# Fitting a minibinder to ZapA

The target was the cell division protein ZapA from Sporomusaceae: MNEKKHKVTVEIFGETYCLKSDVKLEKVIAIAAEVDSRMKTIAQKNLRLSPGKVAVLAALNIAEAYLDLEQNYKQLIRMVEEEK

The starting design was an 82-residue minibinder: SNLTLNGVDIRELRRAFEAAADDDDDDARLRVDDDDDDDDSDIEIEHSGPNPAIGVALKVALYLAIGNHEAAAKVLQKALGL

Modelled complex:
Amino acid sequence: MNEKKHKVTVEIFGETYCLKSDVKLEKVIAIAAEVDSRMKTIAQKNLRLSPGKVAVLAALNIAEAYLDLEQNYKQLIRMVEEEK
Amino acid sequence: SNLTLNGVDIRELRRAFEAAADDDDDDARLRVDDDDDDDDSDIEIEHSGPNPAIGVALKVALYLAIGNHEAAAKVLQKALGL
């Protein structure tokens, strides 16, 4: 049972990042690819943003997507719970 | 409806970003530094690459993916100066 942190190297926006976590390797790779993809899309649409600002905006967009999905789930659960 | 990350309205976070971005694209206005003083959880990003903000984005995305909204919010709020 591997519970220890893993050192994983990923490439995002043409730059190498090393992280240490207990998150599964395949999940780390998938998340890094998502960040890279969103940054590339933002940069393509916002040519004046520095890479740092592109990265923060990508983080905001990812967070908003997660929250929106979670809100939709909660809304669905609330509708189901009106059994009385 | 309100989208909140650990009690923080996501629209407030976006507004803070837009204020920082409108000021000559100067990254000094973003509170993104390579100090990891908010790193009290399972995810550490070592000092690699010239853009610590990319590490912030990766950290936020990973914390969200594992369900740790508190850690994700703290990282994002720090980057935005909140």

The site combined a largely hydrophobic helical face, running from ZapA Pro51 to Gln71, with an exposed strand edge around ZapA Cys18. The binder set three helices against this surface and paired a strand with that edge. All structures and outcomes here came from computation, and none was measured. Below, target residues are marked as ZapA's, and all others belong to the binder.

## The helical face and the strand edge

The first step combined I10T, A57V and L76M. Ile10 had rested on ZapA Glu64 and Leu67, Ala57 on ZapA Ala55, and Leu76 on ZapA Leu60. The predicted effect was strongly negative. Thr10 lost ZapA Leu67, while Val57 and Met76 reached additional residues. Lost hydrophobic cover or crowding in the core may have been responsible.

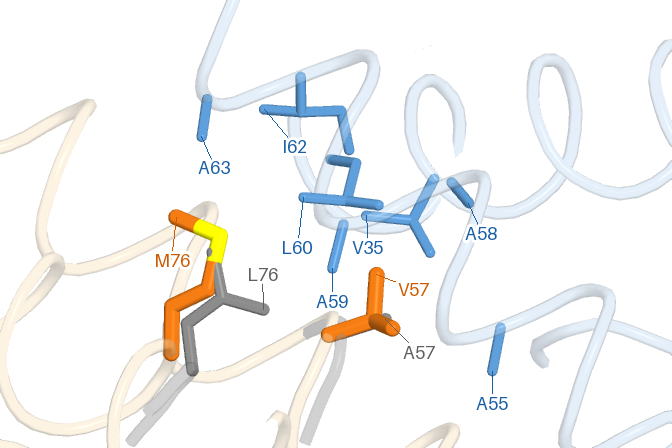
A57V and L76M near ZapA Val35, Ala55, Ala59 and Leu60, with old side chains gray, new ones orange and target residues blue. Throughout, dashed lines are the polar contacts of just the one model drawn; some don't hold up in repeat predictions, and the text doesn't count them.

I43Y and A65V came next. Ile43 had touched ZapA Ser21, while Ala65 had met ZapA Ile31 and made a backbone hydrogen bond to ZapA Lys27. The pair was computed to be unfavorable. Tyr43 found no lasting partner and Val65 lacked the hydrogen bond; either loss could have mattered.

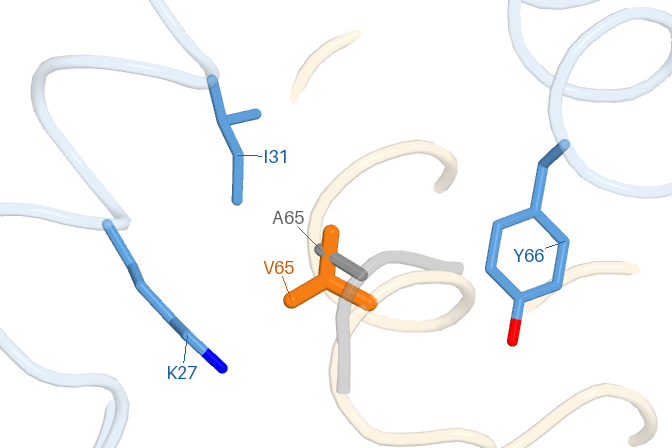
A65V beside ZapA Lys27, Ile31 and Tyr66.

L5Y and I43R replaced residues lying against ZapA Leu67 and Ser21, respectively. They were predicted to weaken binding. Tyr5 made no stable contact, Arg43 only grazed ZapA Lys5, and backbone hydrogen bonds to ZapA Cys18 and Lys20 disappeared, suggesting that the strand pairing had loosened.

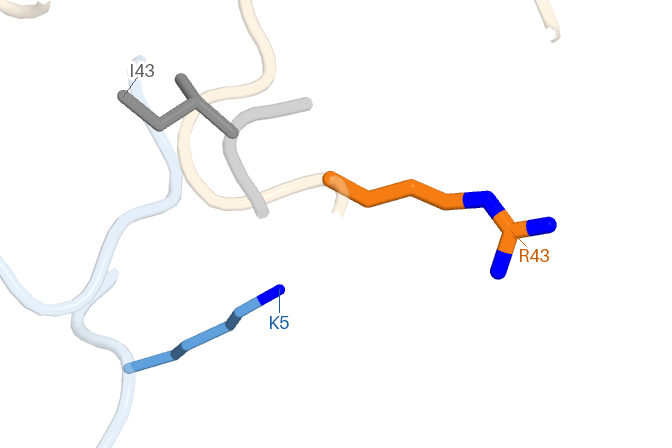
I43R near ZapA Lys5, with the old binder superimposed on the new pose.

L5A shortened the leucine on ZapA Leu67, and D25S replaced an aspartate brushing ZapA Lys53. The predicted effect was negative. Ser25 gained a backbone hydrogen bond to that lysine, but Ala5 scarcely reached its partner and Arg14 lost its bond to ZapA Asn61. The losses probably outweighed the gain.

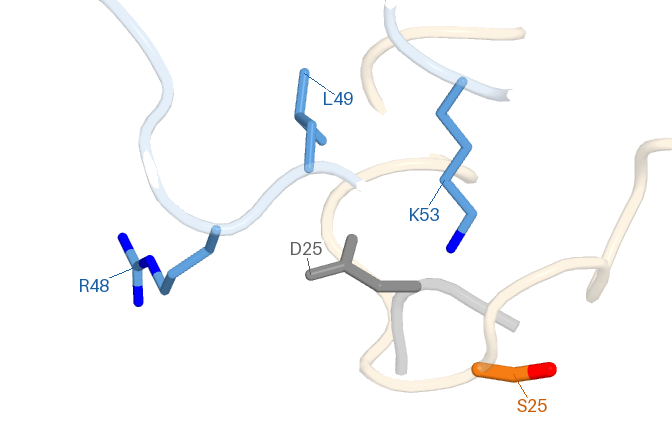
D25S beside ZapA Arg48, Leu49 and Lys53.

The next step paired R14Q with L58E. Arg14 had hydrogen-bonded to ZapA Asn61 and formed a salt bridge with ZapA Glu64; Leu58 had nestled against ZapA Ile12 and Ala32. This was computed to be highly unfavorable, and the binder could not be placed reliably. Burying a charge and removing a salt bridge were both plausible causes.

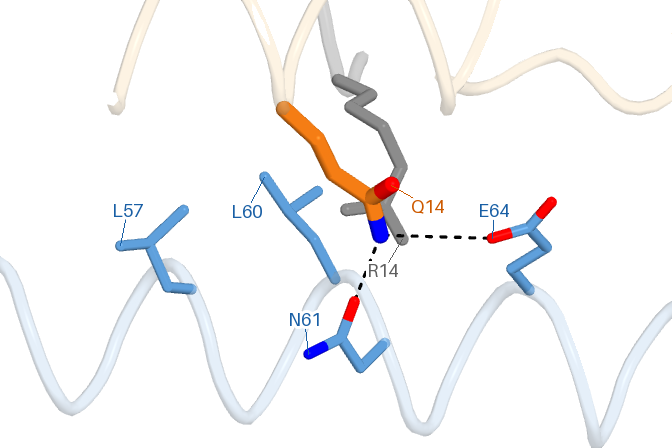
R14Q with ZapA Leu57, Leu60, Asn61 and Glu64.

S1T altered a serine skimming ZapA Gln71, and I43V trimmed the side chain on ZapA Ser21. Binding was predicted to weaken. Thr1 had no consistent partner, and Val43 only brushed ZapA Lys20 and Ser21, perhaps because valine was too short.

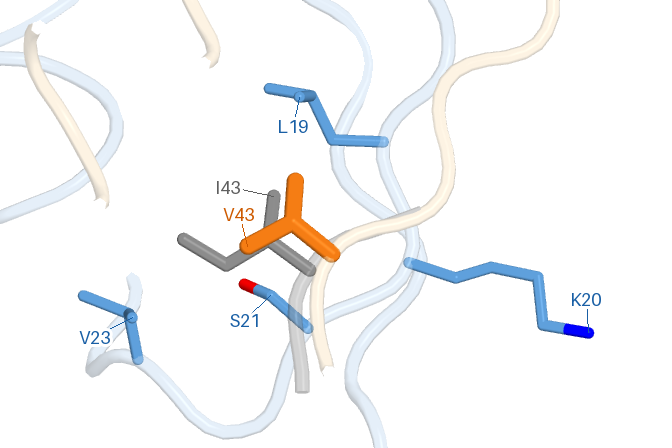
I43V near ZapA Leu19, Lys20, Ser21 and Val23.

S48P and L76W changed a serine bonded to the backbone of ZapA Thr16 and the leucine on ZapA Leu60. They were predicted to weaken binding greatly. Proline, lacking a hydroxyl, lost the bond, while Trp76 spread across ZapA Val56, Ala59 and Leu60. As with methionine, broader contact there may have meant a poorer fit.

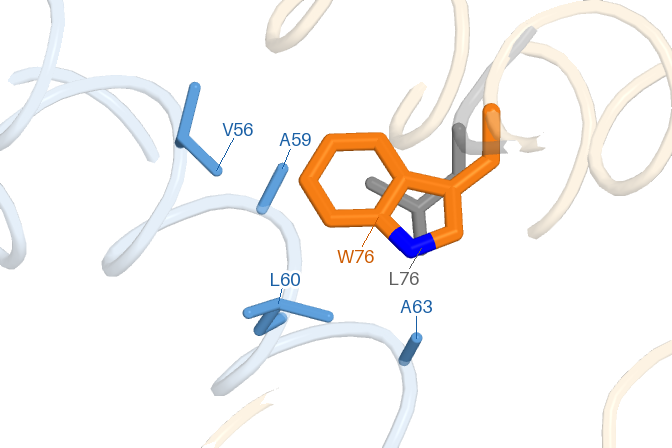
L76W against ZapA Val56, Ala59, Leu60 and Ala63.

L3E, G55A and I66W were tried together. Leu3 had lain across ZapA Glu64, Leu67 and Asp68, while Gly55 and Ile66 had grazed ZapA Tyr17 and Val23, respectively. The set was computed to be unfavorable. Ala55 and Trp66 made fuller contact, but Glu3 sat near both ZapA acids, which probably repelled it.

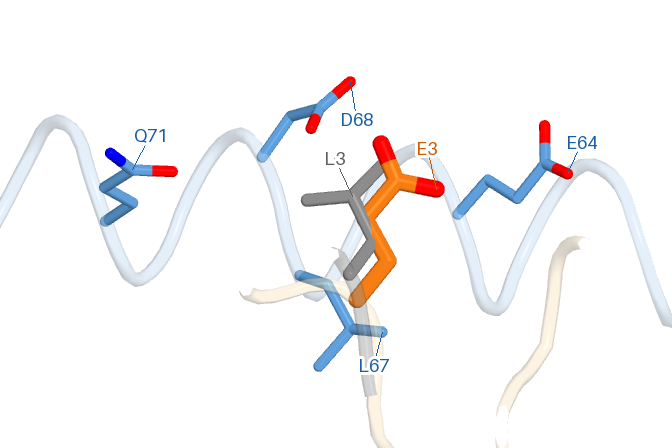
L3E among ZapA Glu64, Leu67, Asp68 and Gln71.

F17L and L80I followed. Phe17 had covered ZapA Lys53, Val56, Leu57 and Leu60, and Leu80 had touched ZapA Val56. The predicted effect was roughly neutral, and the starting design remained the current lead. Leu17 gave up the lysine and Ile80 added ZapA Leu60, so hydrophobic coverage was apparently preserved.

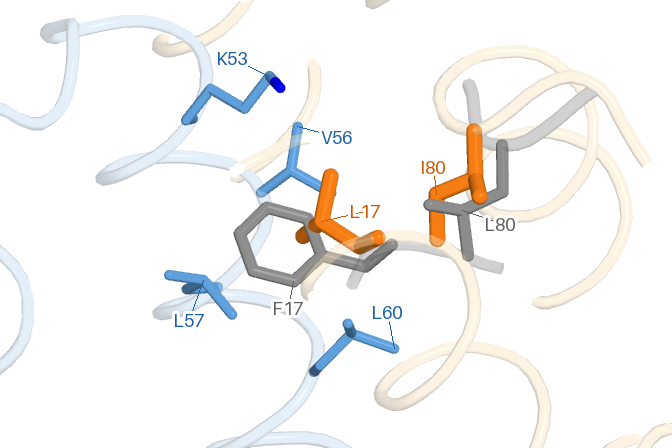
F17L and L80I against ZapA Lys53, Val56, Leu57 and Leu60.

## The binder's strand and second helix

L30H, I45F and A65F formed the next step. Leu30 had contacted ZapA Lys53 and Val56, Ile45 had skimmed ZapA Cys18 and Leu19, and Ala65 had met ZapA Lys27 and Ile31. The combination was predicted to strengthen binding, and all three substitutions entered the current lead. Phe65 lay against ZapA Val23, Lys27 and Ile31, whereas His30 disengaged and Phe45 remained peripheral. An aromatic ring can cover both aliphatic residues and a lysine's hydrocarbon stem, making Phe65 a plausible contributor, though it was not tested alone.

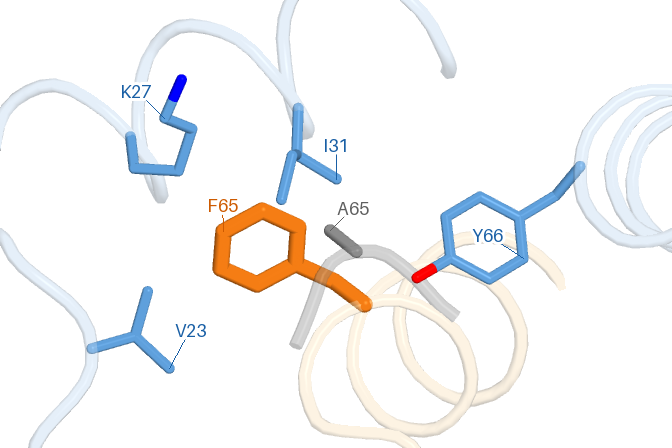
A65F beside ZapA Val23, Lys27, Ile31 and Tyr66.

On this background came I43W and E46L. Ile43 had rested on ZapA Leu19 and Ser21, and Glu46 had paired with ZapA Cys18. The result was computed to be very unfavorable. Leu46 kept the backbone pairing, but Trp43 exchanged ZapA Leu19 for ZapA Val23, and Glu44 lost its salt bridge to ZapA Lys5. The new side chains may have disturbed the strand's fit.

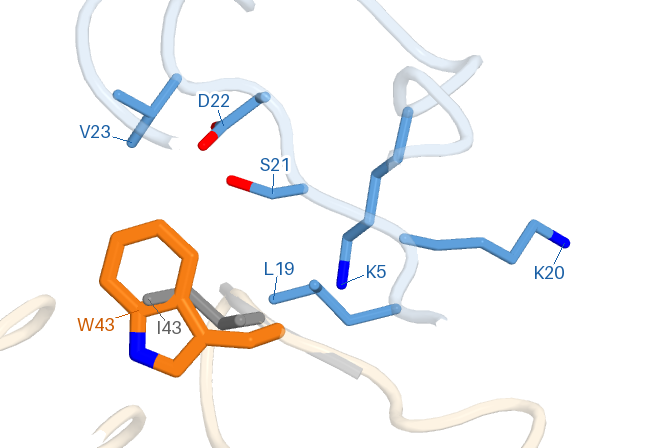
I43W near ZapA Lys5, Leu19, Ser21 and Val23.

F45I and F65N removed one ring that brushed ZapA Cys18 and Leu19 and another that covered ZapA Val23, Lys27 and Ile31. Their predicted effect was negative. Ile45 settled against ZapA Tyr17 and Leu19, but Asn65 retained only ZapA Ile31. A small polar amide probably suited that patch less well.

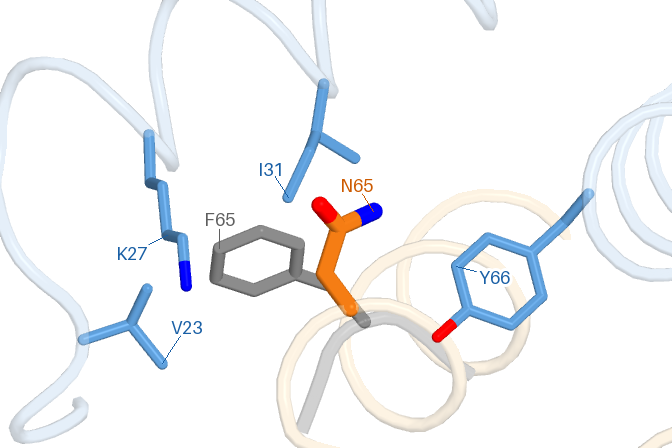
F65N beside ZapA Val23, Lys27, Ile31 and Tyr66.

H47F and N51S altered two loop residues engaging ZapA Tyr17, with Asn51 also touching ZapA Glu15. The step was predicted to weaken binding. Phe47 moved to ZapA Leu19, and Ser51 kept only its backbone hydrogen bond. Ile43's packing and Glu44's salt bridge also vanished, suggesting a disturbance that spread along the strand.

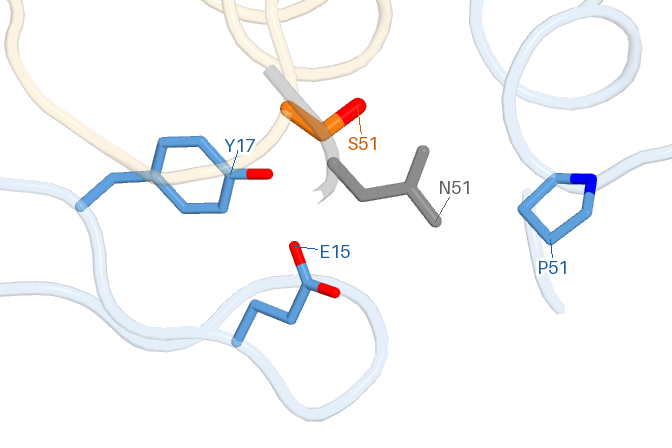
N51S near ZapA Glu15, Tyr17 and Pro51.

## The two ends of ZapA's helical face

L3Y, A21I and H47Y were introduced together. Leu3 had contacted ZapA Glu64, Leu67 and Asp68, Ala21 had lacked a regular partner, and His47 had leaned on ZapA Tyr17. Predicted binding was essentially unchanged, so none was kept. Tyr3 and Tyr47 hydrogen-bonded to ZapA Asp68 and Glu15, respectively, and Ile21 reached ZapA Leu49 and Leu57. Contacts lost by Pro50 and Ile54 may have offset these gains.

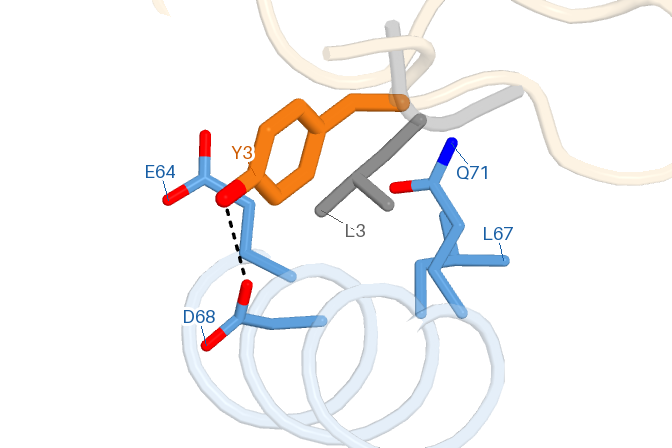
L3Y among ZapA Glu64, Leu67, Asp68 and Gln71.

A21I was then paired with N2P. Ala21 had made no lasting contact, and Asn2 had only grazed ZapA Gln71. This step was computed to be favorable, and both substitutions joined the current lead. Ile21 met ZapA Leu49 and Lys53; Pro2 had no stable partner, but Leu3 gained ZapA Gln71. Added hydrophobic contact or a stiffer terminus could have helped. Since A21I had also appeared in a neutral step, it could not take sole credit.

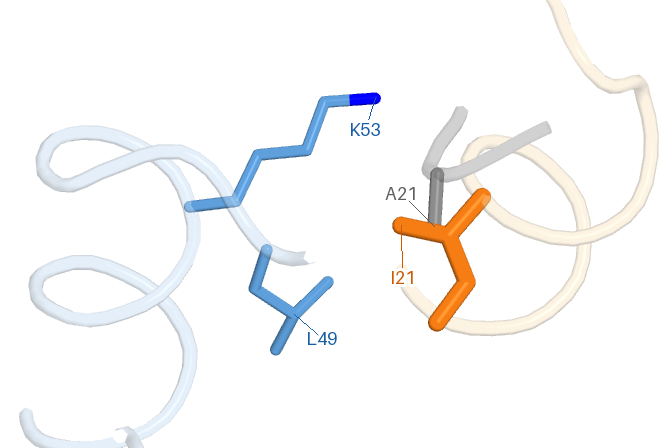
A21I beside ZapA Leu49 and Lys53.

## ZapA's strand and the adjoining patch

H30A and F65A shortened a disengaged histidine and the ring on ZapA Val23, Lys27 and Ile31. The predicted effect was negative. Ala30 made only glancing contact with ZapA Val56, as did Ala65 with ZapA Lys27 and Ile31, again suggesting that the ring's coverage mattered.

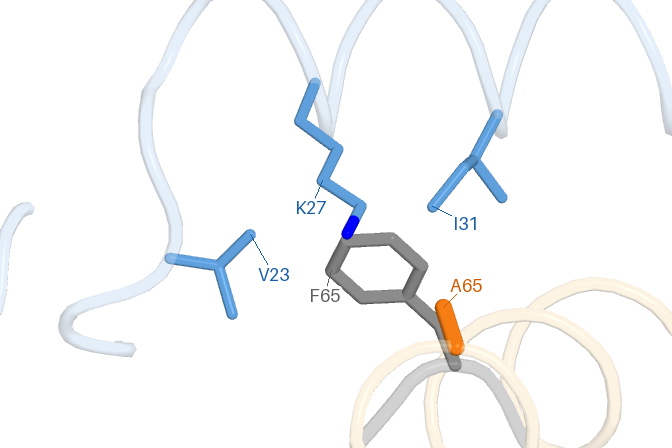
F65A beside ZapA Val23, Lys27 and Ile31.

H30V, F45I and I66K changed that same histidine, the ring skimming ZapA Cys18 and Leu19, and an isoleucine just reaching ZapA Val23. Together they were computed to be unfavorable. Val30 engaged ZapA Val56, Lys66 formed a salt bridge with ZapA Asp22, and Ile45 stayed marginal. Packing lost by Ile43 and Ile54 may have cost more than these additions supplied.

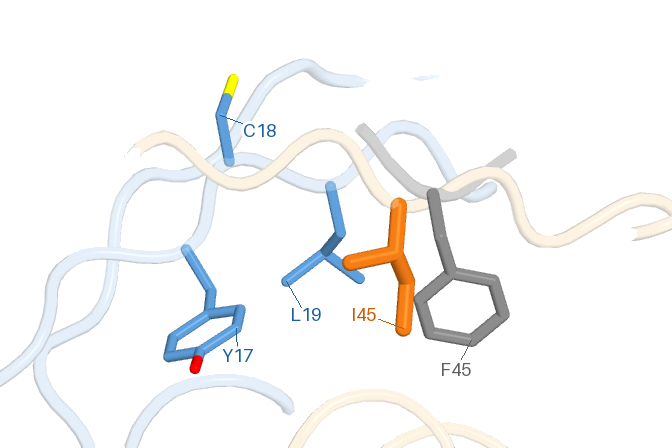
F45I along ZapA Tyr17, Cys18 and Leu19.

F45I was also combined with N51S. Phe45 had lightly touched ZapA's strand, and Asn51 had made a backbone hydrogen bond to ZapA Tyr17. The pair was predicted to weaken binding. Both replacements kept similar contacts, which left the result largely unexplained, although Ile43, Glu46 and Ile54 lost some packing.

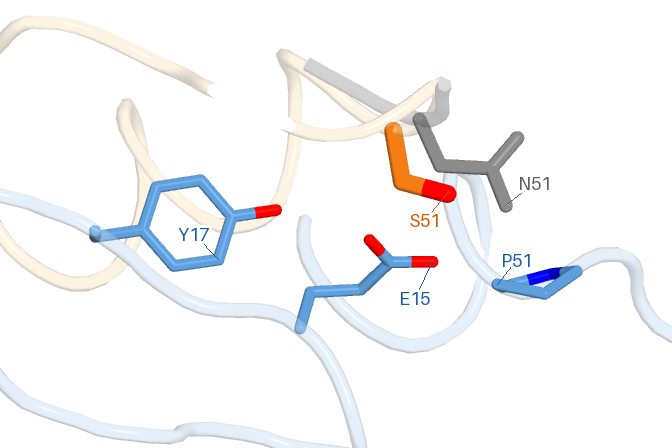
N51S with ZapA Glu15, Tyr17 and Pro51.

## The whole interface

The best design carried N2P, A21I, L30H, I45F and A65F: SPLTLNGVDIRELRRAFEAAIDDDDDDARHRVDDDDDDDDSDIEFEHSGPNPAIGVALKVALYLFIGNHEAAAKVLQKALGL

It was computed to be far more favorable than the start, with a confidently modelled interface.

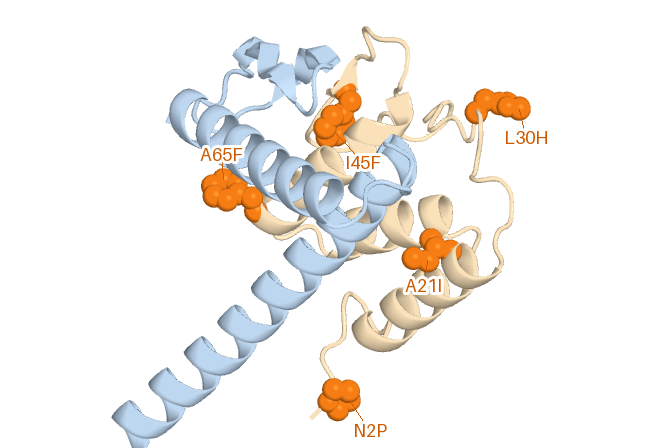
The final complex, with ZapA pale blue, the binder pale orange and side chains that differ from the start as orange spheres.

The predictions favored a hydrophobic core of Ile54, Ala57, Leu58 and Leu76, with Leu3, Leu5 and Ile10 around ZapA Leu67. At the margins, they favored phenylalanine at 65 over ZapA Val23, Lys27 and Ile31, and isoleucine at 21 near ZapA Leu49. Pro2, His30 and Phe45 accompanied these gains without clear contact roles, while positions 17 and 80 tolerated conservative hydrophobic replacements. The preferred designs also kept Arg14 against ZapA Asn61 and Glu64, the backbone pairing of Glu44 and Glu46, and Ser48's hydrogen bond.

The predictions argued against acids at 3 or 58, smaller residues at 65, methionine or tryptophan at 76, and every tested replacement of Ile43. Because substitutions always came in groups, each of these preferences remained an inference.